Target, a GST N-terminal domain-containing protein from Pancrustacea: MPIDLYQLTGSPPCRAVLLTAAALEVDLNLKKVDLATGEHLKPEFIKMNPQHTIPTLDDGGFYLYESRAIMTYLANQYGKKDSLYPKDPKKRALVDQRLFFDLGTLYKSYSDYYVNYP

Starting design, a 70-residue minibinder: SLPEIVEKAFKFLDPDSEQDLFVLLYILAQFPPDDDEDEEEEFFELFRKYFKDEPLFERFIRIFFKVFRQ

The predicted pose of the binder on its target:
Amino acid sequence: MPIDLYQLTGSPPCRAVLLTAAALEVDLNLKKVDLATGEHLKPEFIKMNPQHTIPTLDDGGFYLYESRAIMTYLANQYGKKDSLYPKDPKKRALVDQRLFFDLGTLYKSYSDYYVNYP
Amino acid sequence: SLPEIVEKAFKFLDPDSEQDLFVLLYILAQFPPDDDEDEEEEFFELFRKYFKDEPLFERFIRIFFKVFRQ
């Protein structure tokens, strides 16, 4: 079963998932989402992601959204080595801290550009 | 500015740790350079001065080209 990623390359959080997949050597089946025609608001999309945001992952019927959650999921599920997202709880906690704390502080103005298209 | 954002990130991150590559990819996703040789060079030189491990910097570059330049 392919790993489907509903995305647009113009979206920075979608690009983060693409870069992560490349680093892990994981193949993604990319599905463009036509936000202008409301594709993300259709029932079949809402079933996968009630927040109707991109990126949205569909891994064999396992649905997941939030780019950072998708990044860590791919590392856990398909990473051949744990170098990017280590299994050791303390090392993993430091990676989590960096993903959420400092980036939020440094990139607050740019995170406002990850607007969920209304 | 991008130089200031990168400087602040490297005060917090250890760029020679493979663990921090994960976060650096997130930064790259926010600020990819234009498809222009001079702008790409300036972009990567900005990151080069903070990496001490050339193989890790080379991996960072390869991932960029795989996604953005093929």

The site was a largely helical surface, with hydrophobic target residues such as Leu19, Met71, Leu84 and Leu99 flanked by Arg15 and Arg98. The binder laid helix 2 across it, with helices 1 and 4 at the edges. All structures and binding effects here were computed, not measured, and should be read as predictions.

## Round 1

L21M and F68E changed binder Leu21, which lay against target Leu84, and Phe68 in helix 4, which covered target Arg15 and Leu19. The pair scored far below the starting design and could not be placed reliably. Burying a charge against Leu19 may have been costly, but the two effects were not separated.

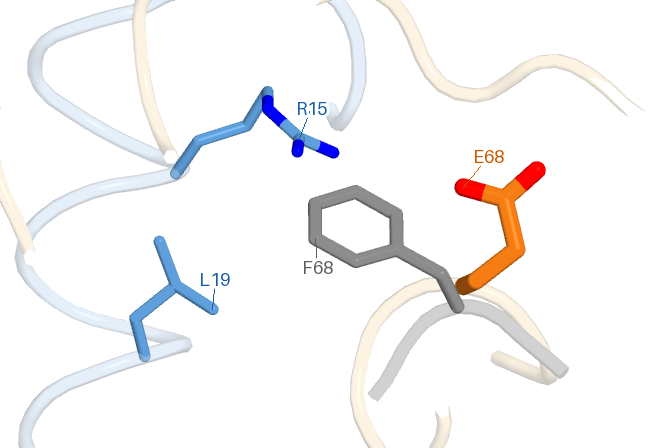
F68E beside target Arg15 and Leu19, with the old side chain gray, the new one orange and target residues blue. Only one of the repeated predictions is pictured each time, with dashes for its possible hydrogen bonds; the description keeps to bonds found in a majority of the models.

## Round 2

E18D shortened binder Glu18, a helix 2 residue hydrogen-bonded to target Ser83. The calculation disfavored it, and the binding mode became uncertain. Aspartate keeps the charge but is one carbon shorter, so reach probably mattered.

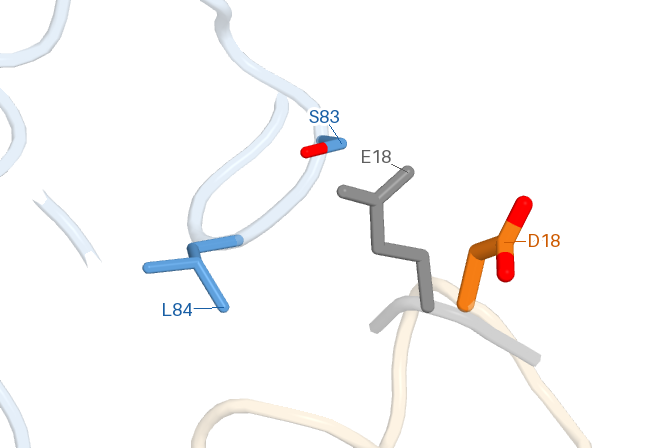
E18D near target Ser83 and Leu84.

## Round 3

E18I, F22Y, Y26V and F31K came together. Binder Glu18 had bonded to target Ser83, Phe22 had nestled among target Met71, Leu84 and Leu99, Tyr26 had met target Ala16, Arg68, Met71 and Leu103, and Phe31 had touched target Tyr110. The set was computed to be very unfavorable, with no dependable placement. A hydroxyl in the hydrophobic pocket was one of several possible causes.

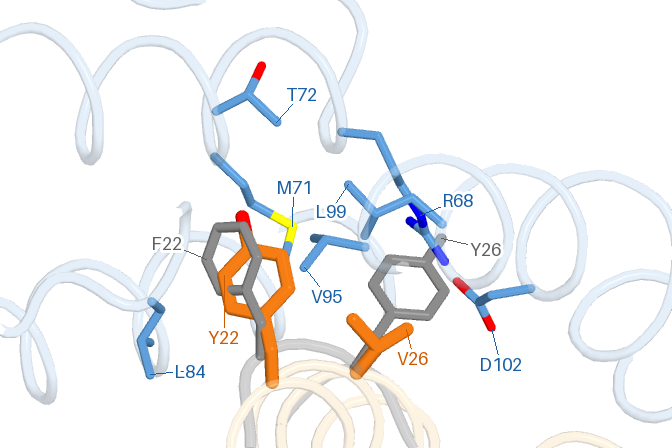
F22Y and Y26V among target Arg68, Met71, Leu84 and Leu99.

## Round 4

I27K altered a helix 2 residue without a lasting target contact, and F31L replaced the binder's loop ring on target Tyr110. The modelled interface deteriorated sharply, leaving no trustworthy arrangement. Either the added charge or the lost ring could have been responsible.

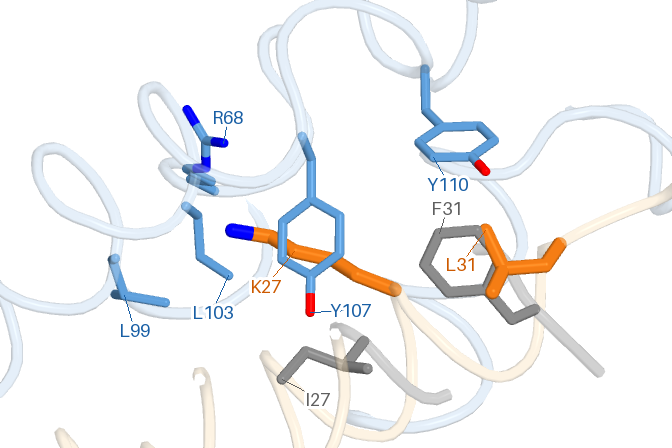
I27K and F31L, laid onto the earlier design's pose, near target Leu103, Tyr107 and Tyr110.

## Round 5

L21V, L25I, P32D and I63T changed binder residues resting on target Leu84, Leu19, Arg15, and Leu19 with Ala23, respectively. This variant scored far lower and was not docked convincingly. Three of the new side chains branch at the beta carbon, which may have strained the helices and their packing.

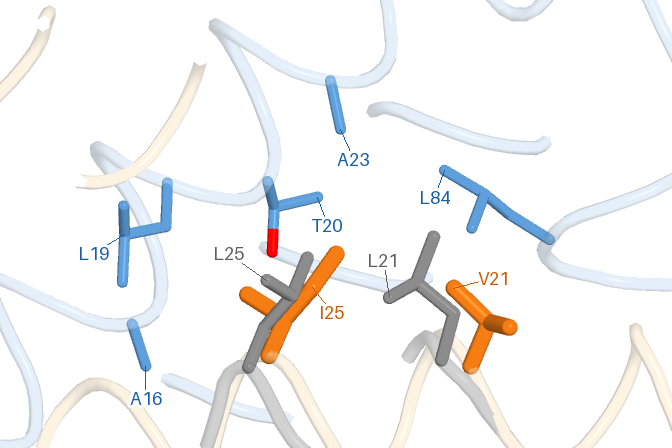
L25I and L21V near target Leu19, Thr20 and Leu84.

## Round 6

E18S shortened the binder's partner for target Ser83, while V67L enlarged a helix 4 residue lying on target Leu18 and Leu19. The calculation strongly disfavored the pair and settled on no clear pose. Serine may have fallen short, or leucine may have crowded its neighbors.

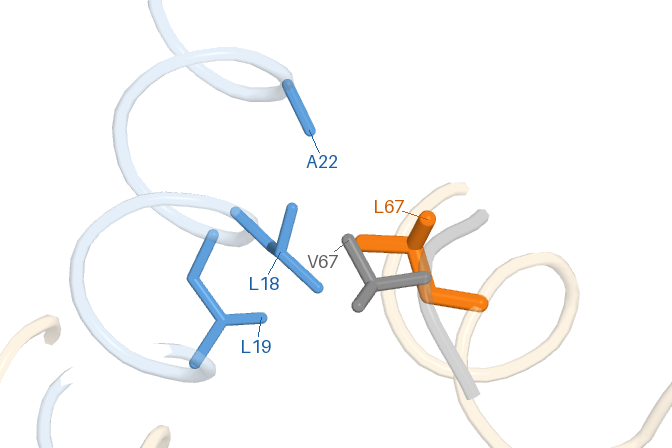
V67L, laid onto the earlier design's pose, beside target Leu18, Leu19 and Ala22.

## Round 7

V67F alone put a ring where binder Val67 had met target Leu18 and Leu19. It was computed to be highly unfavorable, and the binder's position became unreliable. Together with round 6, this suggested little room for anything larger than valine.

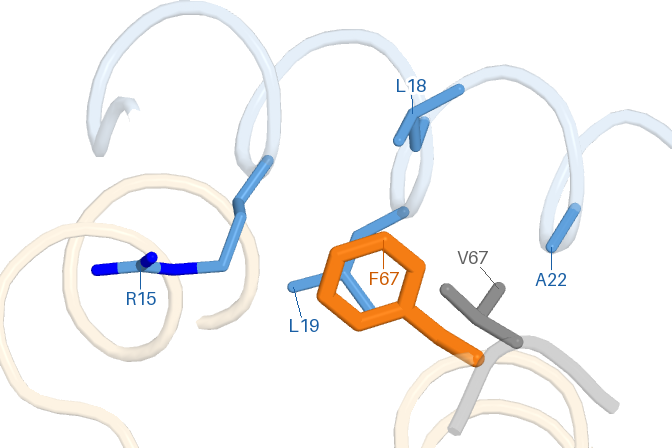
V67F beside target Arg15, Leu18, Leu19 and Ala22.

## Round 8

K8S, L21F, F22Y and F68L were combined. Binder Lys8 had only grazed target Leu106, Leu21 had touched target Leu84, Phe22 had filled the pocket by target Met71, and Phe68 had covered target Arg15 and Leu19. The result scored far below the start and lacked a credible pose. Added bulk at positions 21 and 22 may have hurt, as may the lost ring at 68.

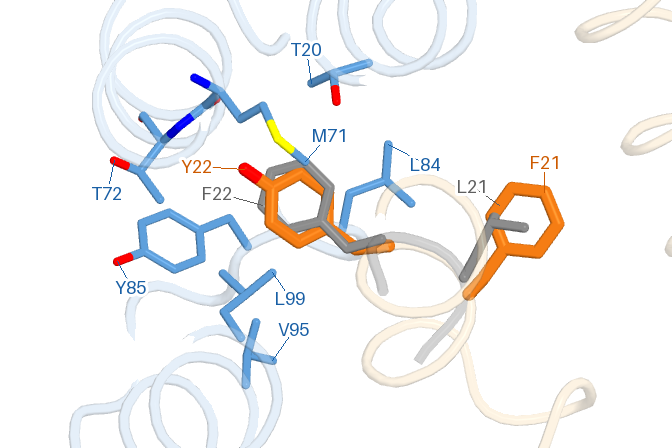
F22Y and L21F among target Thr20, Met71, Leu84 and Leu99.

## Round 9

F68I exchanged the binder's ring over target Arg15 and Leu19 for a branched chain. The modelled interface deteriorated badly, and no placement was convincing. Hydrophobicity alone was apparently insufficient, perhaps because a flat ring can lie along arginine while also covering leucine.

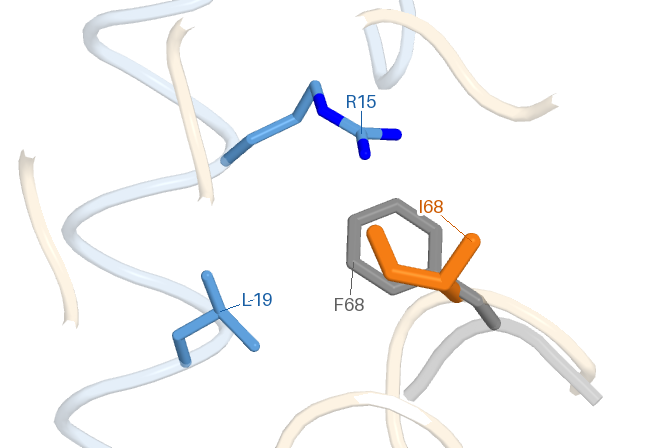
F68I beside target Arg15 and Leu19.

## Round 10

E18D, F22V, V23P and Q30E all fell in helix 2. Binder Glu18 had bonded to target Ser83, Phe22 had occupied the pocket, Val23 had met target Arg98 and Leu103, and Gln30 had brushed target Pro12 and Arg15. The calculation heavily disfavored the set and left its pose unresolved. Proline probably disrupted the helix, though E18D had already been unfavorable alone. The start remained the working design.

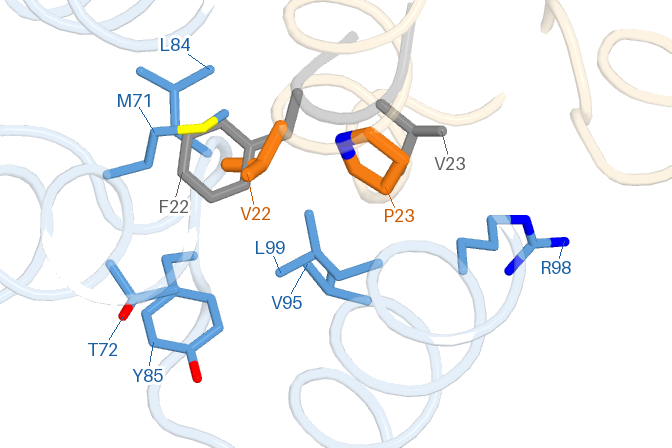
F22V and V23P near target Met71, Leu84, Arg98 and Leu99.

## Round 11

Y26L replaced binder Tyr26, which lay in helix 2 against target Ala16, Arg68, Met71 and Leu103. The modelled interface improved, and the mutation entered the working design. Leu26 kept Met71 and gained Leu99 while giving up the other partners. A compact, nonpolar side chain probably fitted this hydrophobic floor better than a long ring ending in a hydroxyl.

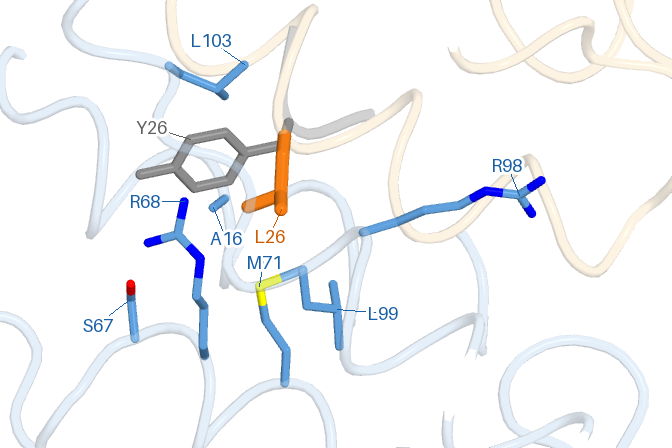
Y26L among target Ala16, Arg68, Met71, Leu99 and Leu103.

## Round 12

D20N and V23M changed two binder residues at target Arg98, where Asp20 had formed a salt bridge and Val23 had packed. The pair scored above the working design, and both were carried forward. Asn20 only skimmed Arg98, whereas Met23 lay against it and reached target Phe101. The longer methionine may have outweighed the lost salt bridge, but neither mutation was tested alone.

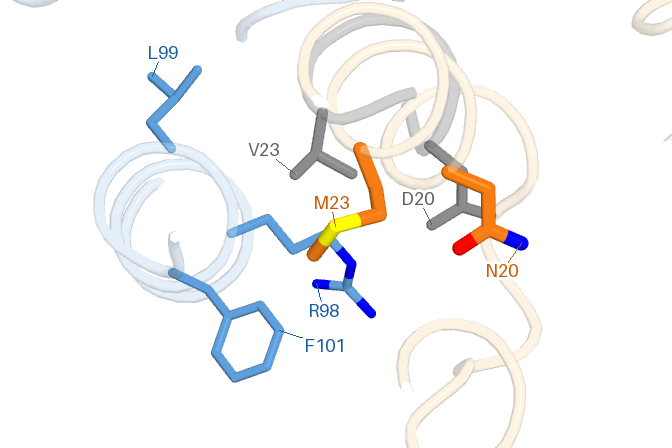
V23M and D20N near target Arg98, Leu99 and Phe101.

## Round 13

Q19E added a charge to binder Gln19, which rested on target Val95 early in helix 2. It was computed to be unfavorable and was dropped. Glu19 made only glancing contact with target Ser83, Lys91, Val95 and Arg98, and binder Pro32 left target Arg15. The nearby positive charges apparently did not repay the lost packing.

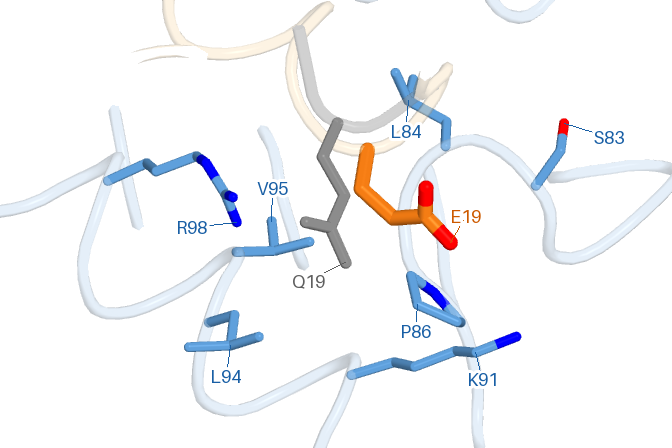
Q19E near target Ser83, Lys91, Val95 and Arg98.

## Round 14

F22L shrank the binder residue set among target Thr20, Met71, Leu84, Val95 and Leu99, and F31M changed a loop residue by then lacking a stable contact. The pair scored below the working design. Leu22 traded Thr20 and Val95 for target Tyr85, and Met31 made a backbone hydrogen bond to target Arg15. Despite gains at binder Gln19 and Leu25, binder Gln30, Pro32 and Val67 lost contacts, so a rearranged loop may have contributed.

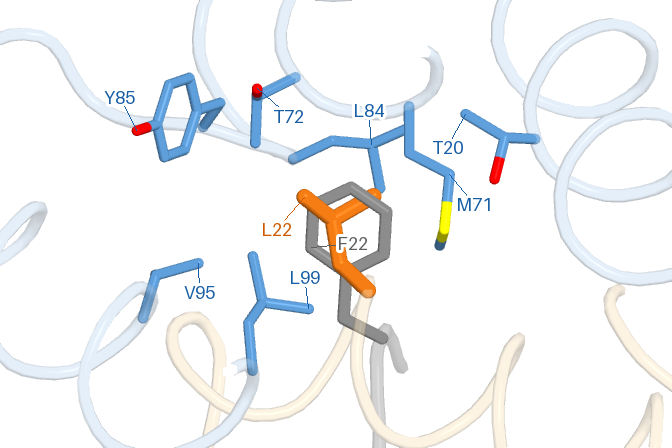
F22L among target Met71, Leu84, Tyr85 and Leu99.

## Round 15

E18Q neutralized the binder residue on target Ser83, and Q30Y enlarged the one on target Pro12. The calculation strongly disfavored them. Gln18 stayed on Ser83, while Tyr30 met target Pro12, Leu106, Tyr107 and Tyr110 and hydrogen-bonded to target Asp102 and the Tyr107 backbone. However, the binder shifted, parting its Leu26 from target Leu99 and its Pro32 from target Arg15. The new ring may have won its contacts at the expense of the central fit.

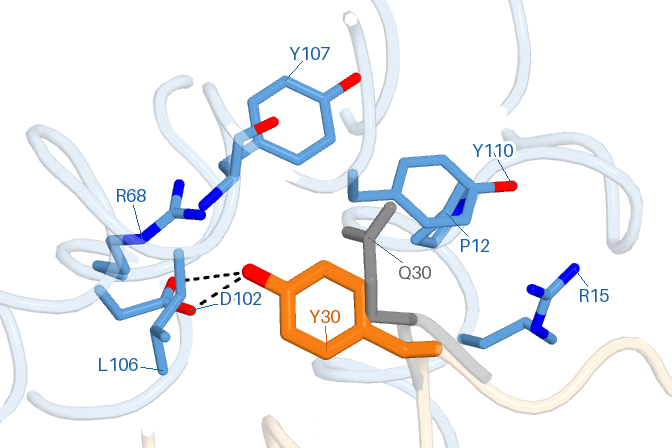
Q30Y among target Pro12, Asp102, Leu106, Tyr107 and Tyr110.

## Round 16

F68Y added a hydroxyl to the binder's ring on target Arg15 and Leu19. It scored about level with the working design and was not adopted. Tyr68 kept both contacts and hydrogen-bonded to Arg15, while binder Lys8 and Ile27 picked up target Leu106 and Leu103, respectively. The ring seemed to matter more than the extra bond.

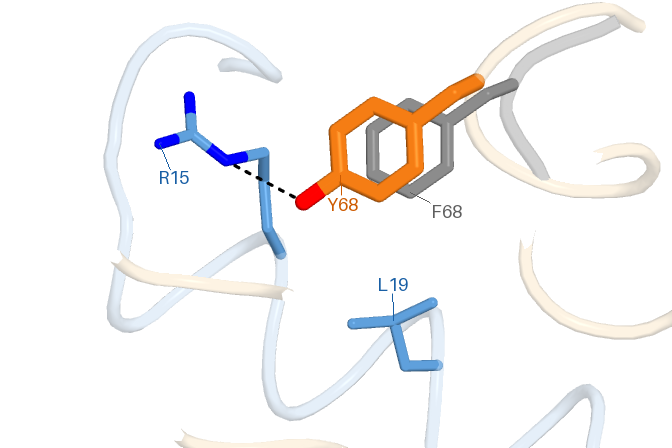
F68Y beside target Arg15 and Leu19.

## Round 17

E7K in helix 1 and F31M in the loop changed binder residues with no persistent target contact. The modelled interface deteriorated. Lys7 stayed clear of the target and Met31 again bonded through the backbone to target Arg15, while binder Gln30 and Pro32 lost target Pro12 and Arg15. The resemblance to round 14 cast suspicion on F31M, though it was never isolated.

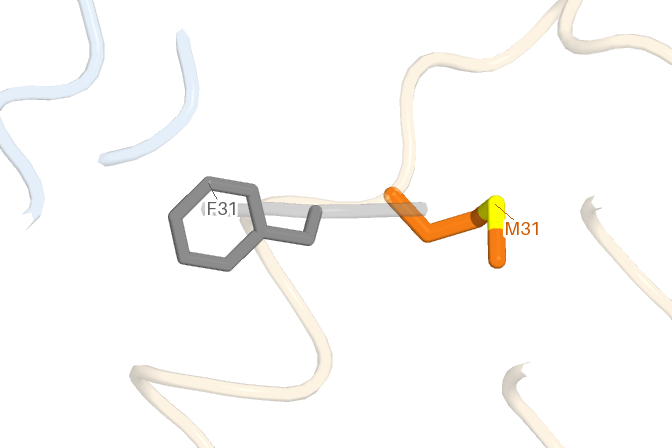
F31M, with no target residue close enough to be drawn.

## Round 18

D14P replaced a binder loop residue at the fringe of target Arg98. The calculation was essentially indifferent, and the working design stayed as it was. Pro14 was just as peripheral, suggesting that the charge here had contributed little.

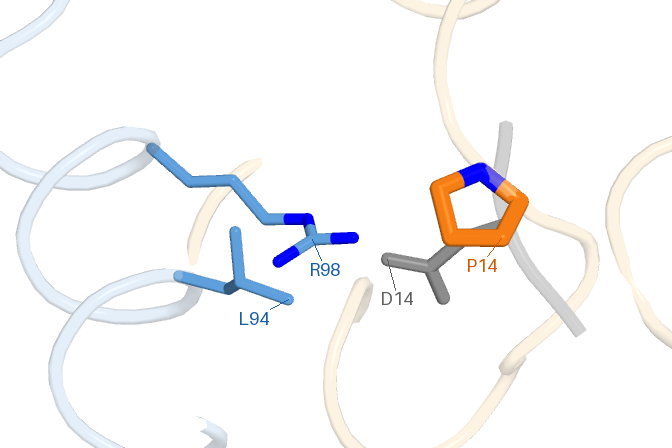
D14P near target Leu94 and Arg98.

## Round 19

F12H, F22L, Q30E and F68Y were made together. Binder Phe12 had grazed target Arg98, Phe22 had filled the pocket, Gln30 had touched target Pro12, and Phe68 had covered target Arg15 and Leu19. The calculation favored the set, and all four were kept. His12 had no regular partner, Leu22 held target Thr20, Met71, Leu84 and Leu99, Glu30 lay loosely near target Pro12, Arg15 and Tyr107, and Tyr68 hydrogen-bonded to Arg15. Binder Met23 and Pro32 lost target Phe101 and Arg15. These contacts did not explain the gain, and no single mutation could be credited.

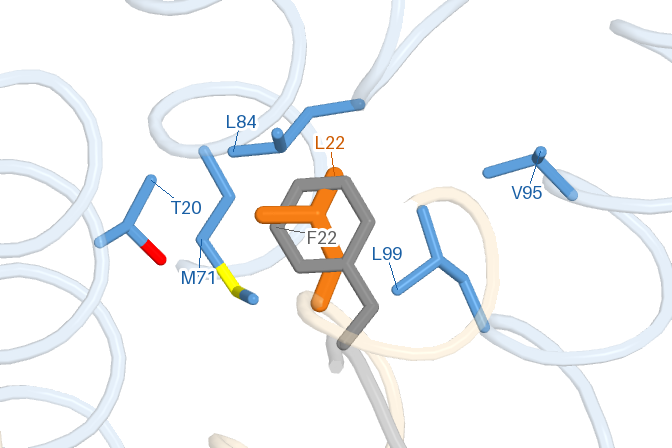
F22L among target Thr20, Met71, Leu84 and Leu99.

## The resulting design

The best design carried F12H, D20N, F22L, V23M, Y26L, Q30E and F68Y. It scored far above the start, with a confidently predicted interface.

Final sequence: SLPEIVEKAFKHLDPDSEQNLLMLLLILAEFPPDDDEDEEEEFFELFRKYFKDEPLFERFIRIFFKVYRQ

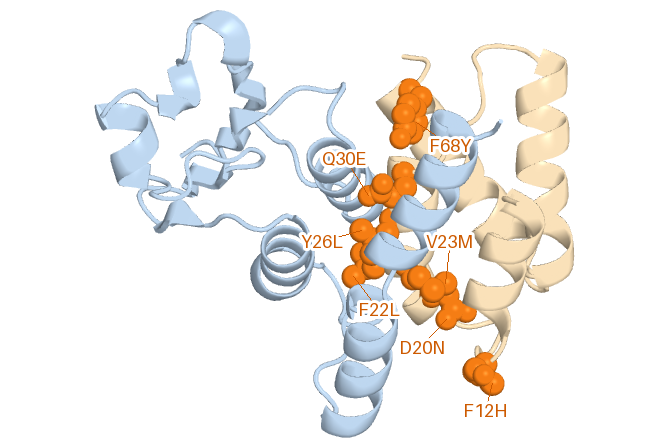
The final complex, with the target pale blue, the binder pale orange and side chains that differ from the start as orange spheres.

## What the target wanted

The predictions favored a hydrophobic face on helix 2. Binder positions 22 and 26 covered target Met71 and Leu99, with leucine preferred to tyrosine at 26 and either leucine or phenylalanine workable at 22. Binder Leu21 met target Leu84, while Leu25, Leu28, Ile63 and Val67 surrounded target Leu19.

At the edges, the models favored an aromatic ring at binder position 68 against target Arg15, glutamate at 18 to reach target Ser83, and neutral glutamine at 19 on target Val95. At target Arg98, binder Met23 and a hydrogen-bonding Asn20 served without the original salt bridge.

The predictions argued against a bulky ring at 67, an aliphatic residue at 68, aspartate at 18 and glutamate at 19. On weaker evidence from combined mutations, they also disfavored replacing binder Phe31, or placing tyrosine at 22 or 30 or proline within helix 2.